User: The target is an HTH araC/xylS-type domain-containing protein from Bacteroidota: MAKQRFYHLDVPIEKTKLYDIPALEKAKQIIEKDPSEHFFISTLAEKVGLNEFKLKVGFRELFRTSPYQYLVQLRLQQAKSLLEDTDLTINEIADSVGFKSYNGFSTTFKKVYKISPTHYRKMA

The starting binder is this nanobody: QVQLQESGGGLVQPGGSLRLSCAASGTDVRLSVLGWYRQAPGKERELVASILESGRALYAESVEGRFTISRDNVKNTLYLQMNSLKPEDTAMYYCRDFLRNSWGQGTQVTVSS

Co-folded model of the target and the binder:
């Protein structure tokens, strides 16, 4: 079951409205400006004038991804370019694009691209 | 590469109707989030309607009940049916793909007696 209504709390479910779209675009732009930076969803929501629920739901509805998934996608795209174009170590690339650790980077990269960063570099 | 081409604008009397079309290539309108913007002379471009990937349509208050956004999956085309047109609807109308940040060239709608 994807969603349930709380019977003892009548919490309104806010759907994305047309006037929310500029704020959602601003949130996307903030992520794009510096993908290596960490953000909390609460801070991003505050910056664009949305609550967290509207940000999460609206971002999914408008961009077909979550803010975090989008951040990771951008970091991995950047990492691919660094693997192809530089002699940076895998650890240096992970740090440069904003991952906390080599293991986290390698696992995420492999999950998305189906091969490790090291293997990708050899084939590239 | 996404390409968007608007058509269907023109001159119409108040109370009249027009249907705008946005032919898309390089993307599938079913898998996209698309919208119509308009820009009146001397004003900023404003979003008037959007259709989400789910098919849910969103409208600006100024056009709700008069405009209908839709898509034709066979023709890969976005539509804006505009009824009960008013002089304040006069603008250049643009189609946009939010996912790819792509715009069409625009089509002029003029509502004048």

Where do they meet?

Advisor: All the structures and outcomes here are computed predictions, and none is a laboratory measurement. Residues are numbered sequentially along each chain, without an antibody scheme.

The site is mostly helical. Target Leu18, Ile21, Leu62 and Phe63 offer hydrophobic surface, which the binder covers with Val33 in CDR1, Leu47 in the framework, Leu58 in CDR2, and Phe98 and Leu99 in CDR3. Charged residues also take part: binder Arg96, Arg56 and Glu53 form salt bridges with target Glu25, Glu61 and Arg64, respectively. Each candidate is compared with the parent, meaning the best design so far.

User: What does Arg100Ile do in CDR3?

Advisor: Predicted affinity is about the same, so the parent stays. Neither arginine nor isoleucine keeps a steady hold on the target, which may be why trading a charge for a hydrophobic group matters so little.

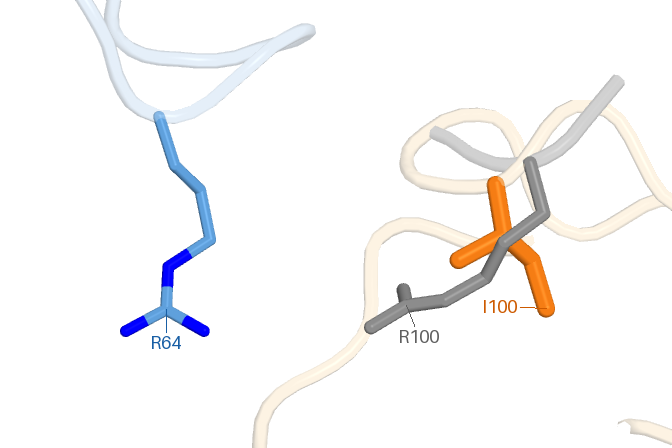
Arg100Ile near target Arg64, with the old side chain in gray, the new one in orange and the target in blue. Only one of the repeated predictions is pictured each time, with dashes for its possible hydrogen bonds; the description keeps to bonds found in a majority of the models.

User: And Val33Ala in CDR1?

Advisor: This mutation is predicted to boost binding, and the candidate becomes the parent. Alanine rests against target Leu62 just as valine does. The contacts alone don't explain the gain, though a smaller side chain may let the surfaces settle together more easily.

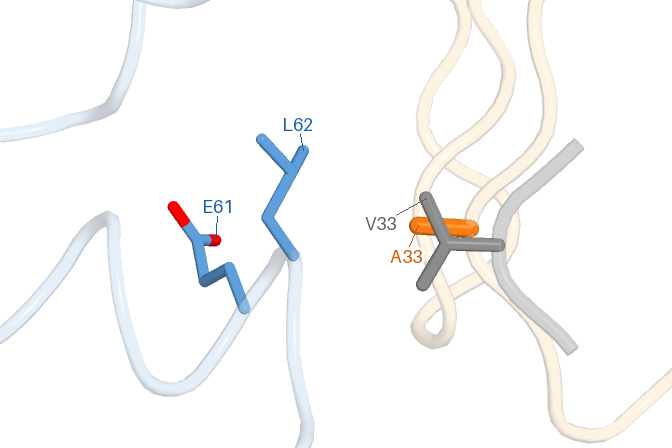
Val33Ala with target Glu61 and Leu62.

User: How does Phe98Tyr fare?

Advisor: It scores above the parent and is carried forward. In CDR3, phenylalanine lies against target Ile21, Glu25 and Leu62. Tyrosine keeps those contacts and also reaches target Phe63. Its hydroxyl has no modelled hydrogen bond to the target, so fuller coverage of the hydrophobic patch is the likelier explanation.

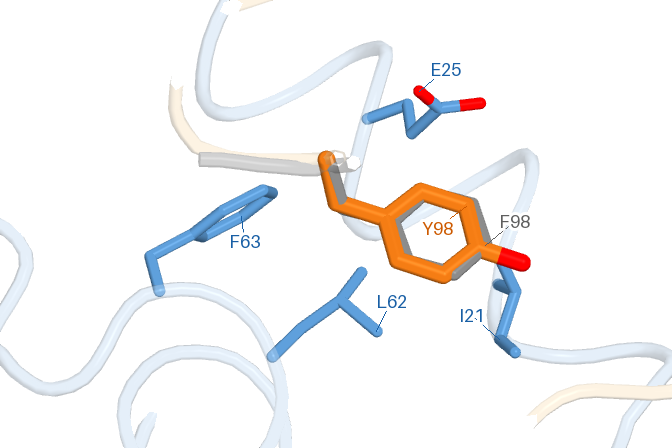
Phe98Tyr among target Ile21, Glu25, Leu62 and Phe63.

User: What about Ser32Leu in CDR1?

Advisor: The calculation disfavors it, and it is dropped. Neither residue makes a lasting target contact, and binder Leu52 even gains one with target Leu62. The contacts leave this loss unexplained.

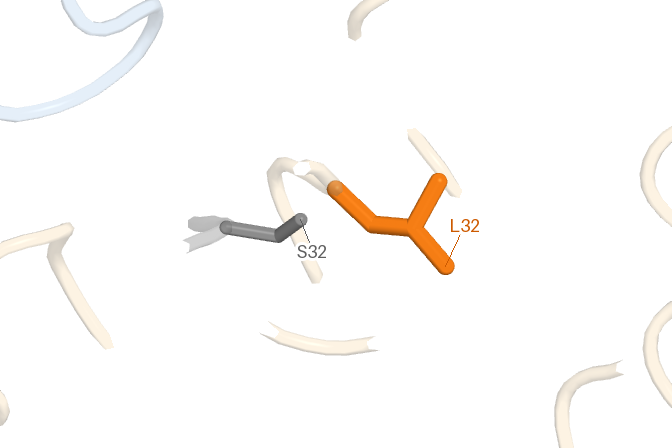
Ser32Leu, with no target residue close enough to draw.

User: What happens with Ser50Arg in CDR2?

Advisor: Predicted affinity is far lower, so serine stays. Serine only grazes target Leu18 and Ile21. With arginine, the complex cannot be modelled reliably, so its contacts are unknown. A long, charged side chain plausibly has too little room and no charge partner beside those hydrophobic residues.

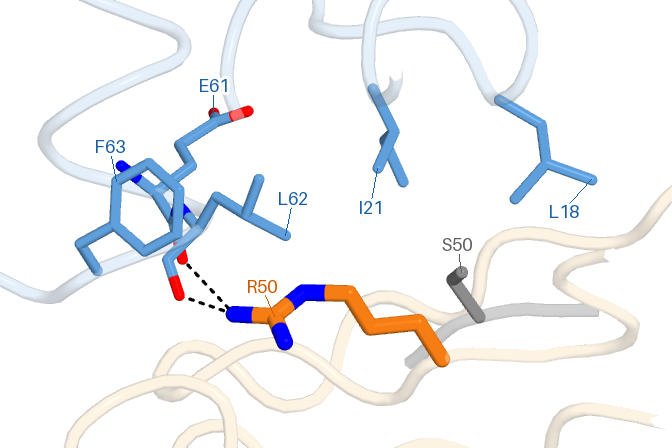
Ser50Arg with target Leu18, Ile21, Glu61, Leu62 and Phe63.

User: And Asn101Tyr in CDR3?

Advisor: It is predicted to diminish binding and is not kept. Asparagine hydrogen-bonds to target Lys28 and Glu32. Tyrosine retains both bonds and adds packing against target Gln29 and Glu32, but binder Leu99 loses its backbone hydrogen bond to target Lys28. Accommodating the ring may shift the loop at a cost greater than the new packing repays.

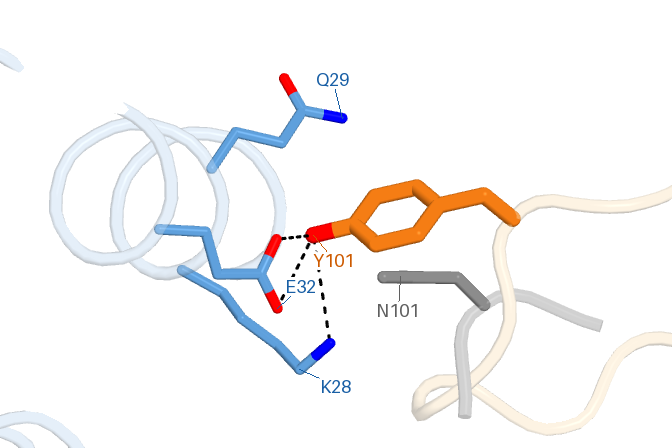
Asn101Tyr beside target Lys28, Gln29 and Glu32.

User: What does Leu31Ile do in CDR1?

Advisor: It is predicted to be harmless but no help, so the parent stands. Leucine touches target Arg64 and hydrogen-bonds to it through the binder's backbone. Isoleucine keeps only the packing, suggesting that the bond contributes little.

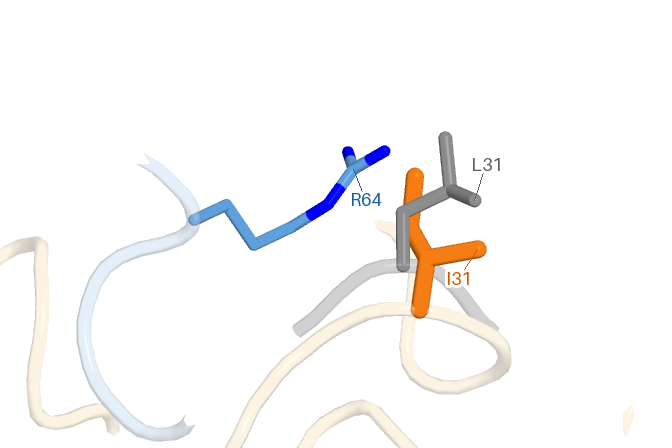
Leu31Ile next to target Arg64.

User: And Leu31Val?

Advisor: This candidate scores about level with the parent, and leucine remains. Valine also leans on target Arg64 without the backbone bond, so a shorter side chain seems to serve equally well.

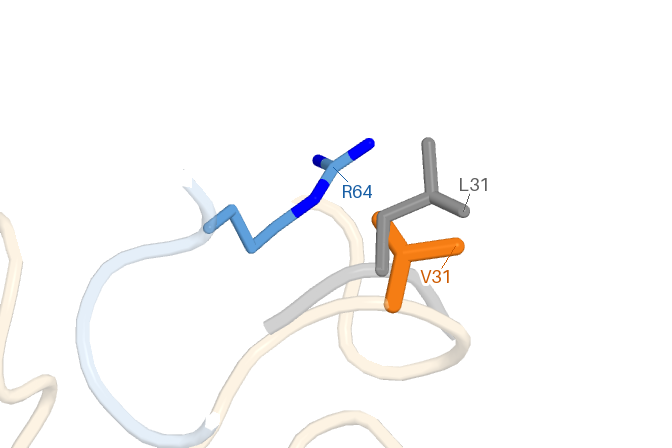
Leu31Val next to target Arg64.

User: How does Glu53Val fare in CDR2?

Advisor: It is favored by the calculation and joins Val33Ala and Phe98Tyr in the parent. Just before this mutation, glutamate lies against target Arg64 but no longer shows the salt bridge of the starting design. Valine touches both target Arg64 and Glu61, and forms a backbone-to-backbone hydrogen bond with Glu61.

Other contacts move too. Binder Ser54 gains backbone and side-chain hydrogen bonds to target Glu61, and binder Leu58 reaches target Lys17. The binder loses the hydrogen bonds from Leu31 to target Arg64 and from Tyr37 to target Glu25, as well as the salt bridge from Arg56 to target Glu61. One reading is that removing a negative charge near Glu61 lets CDR2 sit closer, outweighing those losses.

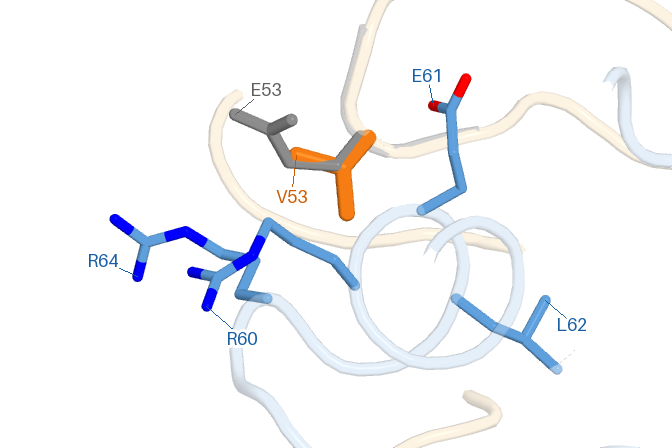
Glu53Val with target Arg60, Glu61, Leu62 and Arg64.

User: What about Arg96Gly in CDR3?

Advisor: Predicted affinity is lower, and arginine is retained. Its salt bridge with target Glu25 disappears, and glycine makes no stable contact in its place. The lost charge pair is a likely cause, though glycine could also loosen the backbone.

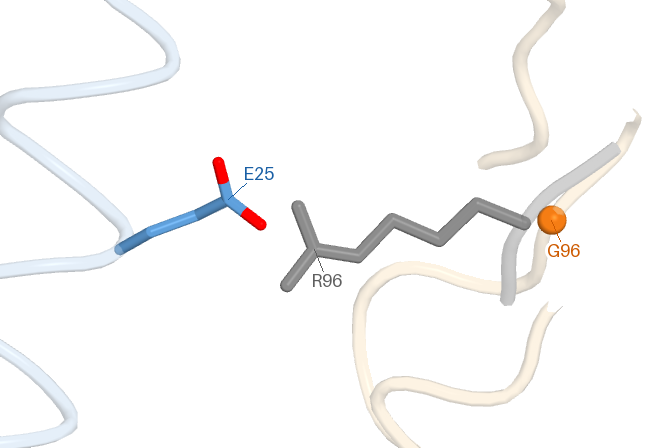
Arg96Gly with target Glu25.

User: And Arg96Ser?

Advisor: It also scores below the parent and is discarded. Serine likewise gives up the bridge to target Glu25 and replaces it with nothing. Since serine is less flexible than glycine, the missing arginine and its charge pair better explain both results.

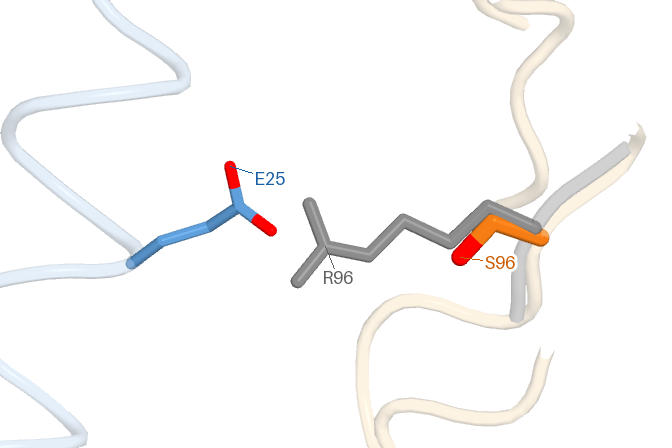
Arg96Ser with target Glu25.

User: What does Leu31Asn do?

Advisor: Predicted binding hardly changes, and the parent is kept. Leucine now has only its packing against target Arg64, and asparagine scarcely brushes that residue. Even the packing appears dispensable.

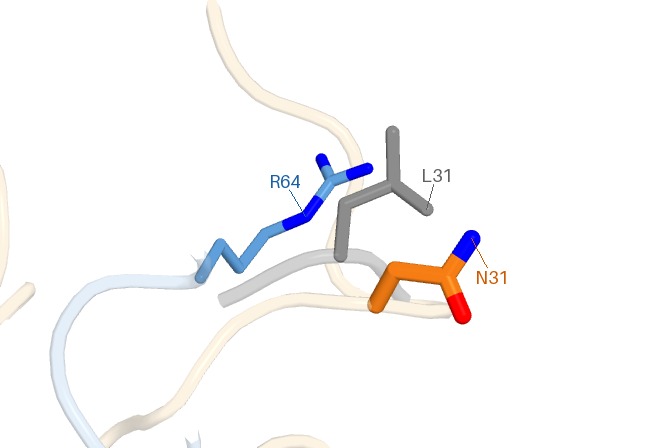
Leu31Asn beside target Arg64.

User: And Leu31Glu?

Advisor: The calculation has no clear preference, so leucine stays. Glutamate keeps the packing against target Arg64, restores the backbone hydrogen bond and adds a salt bridge. These bring no predicted gain, perhaps because pairing exposed charges only just repays the cost of taking them from water.

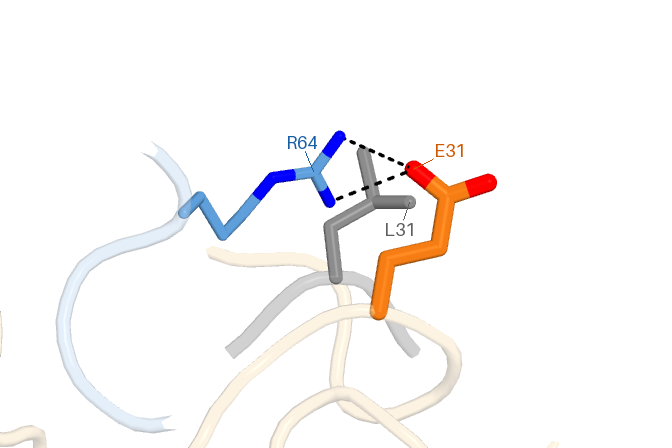
Leu31Glu beside target Arg64.

User: How about Ser54Thr in CDR2?

Advisor: It is predicted to be harmless, without displacing the parent. Serine's hydrogen bonds to target Glu61 give way to a glancing contact, and binder Leu58 leaves target Lys17. Meanwhile, binder Arg56 regains its salt bridge with target Glu61, so one way of engaging that glutamate may compensate for another.

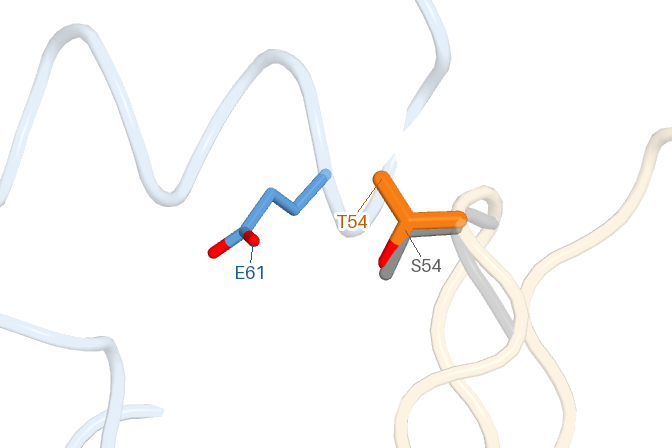
Ser54Thr with target Glu61.

User: What happens with Tyr59Phe?

Advisor: Predicted affinity is essentially unchanged, and tyrosine stays. Either ring at this CDR2 position only skims target Leu18, so the hydroxyl seems to matter little to the interface.

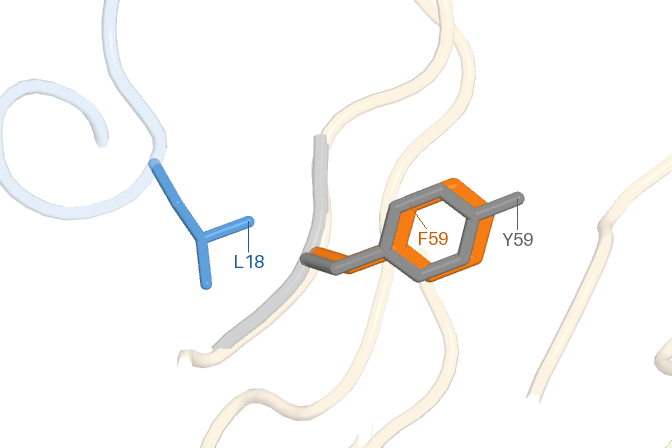
Tyr59Phe near target Leu18.

User: And Leu52Tyr in CDR2?

Advisor: It is predicted to be very harmful and is rejected. Both side chains rest against target Thr16 and Glu61, but with tyrosine, neighboring binder Val53 loses its backbone hydrogen bond and packing with Glu61. Binder Leu31 also parts from target Arg64.

The binder does gain hydrogen bonds from Tyr37 to target Glu25 and from Asn101 to target Lys28, plus the salt bridge from Arg56 to target Glu61. The larger ring may nonetheless prop CDR2 away from the target, undoing the fit that comes with Glu53Val.

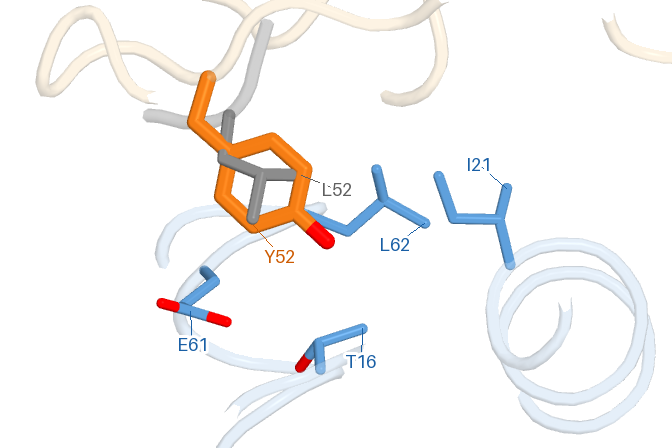
Leu52Tyr with target Thr16, Ile21, Glu61 and Leu62.

User: Which design comes out best overall?

Advisor: Val33Ala + Phe98Tyr + Glu53Val scores far above the starting nanobody, and its interface is modelled with confidence. Its sequence is: QVQLQESGGGLVQPGGSLRLSCAASGTDVRLSALGWYRQAPGKERELVASILVSGRALYAESVEGRFTISRDNVKNTLYLQMNSLKPEDTAMYYCRDYLRNSWGQGTQVTVSS

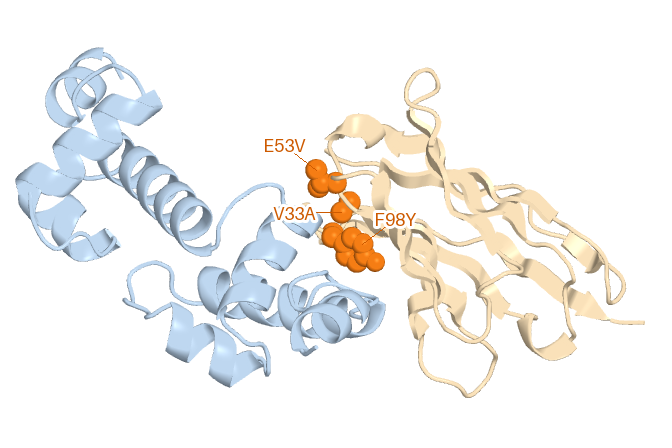
The final complex, with the target in pale blue, the binder in pale orange and the side chains that differ from the start as orange spheres.

User: What does this target want from a binder?

Advisor: The predictions favor close coverage of target Leu18, Ile21, Leu62 and Phe63. On the binder, that means tyrosine at 98 and a small alanine at 33, accompanied by leucines at 47, 58 and 99, whose alternatives are untested. They also favor arginine at 96 to pair with target Glu25.

Against target Glu61, the preferred CDR2 has leucine at 52 and an uncharged valine at 53, with the backbone near enough to hydrogen-bond. Serine or threonine serves at 54. Binder position 31 tolerates varied chemistry, and the single mutations at 59 and 100 make little difference.

The calculation disfavors removing Arg96 and adding bulk to the binder as leucine at 32, tyrosine at 101 and especially arginine at 50 or tyrosine at 52. An extra contact does not by itself raise predicted affinity, so each mutation is best judged together with what happens to its neighbors.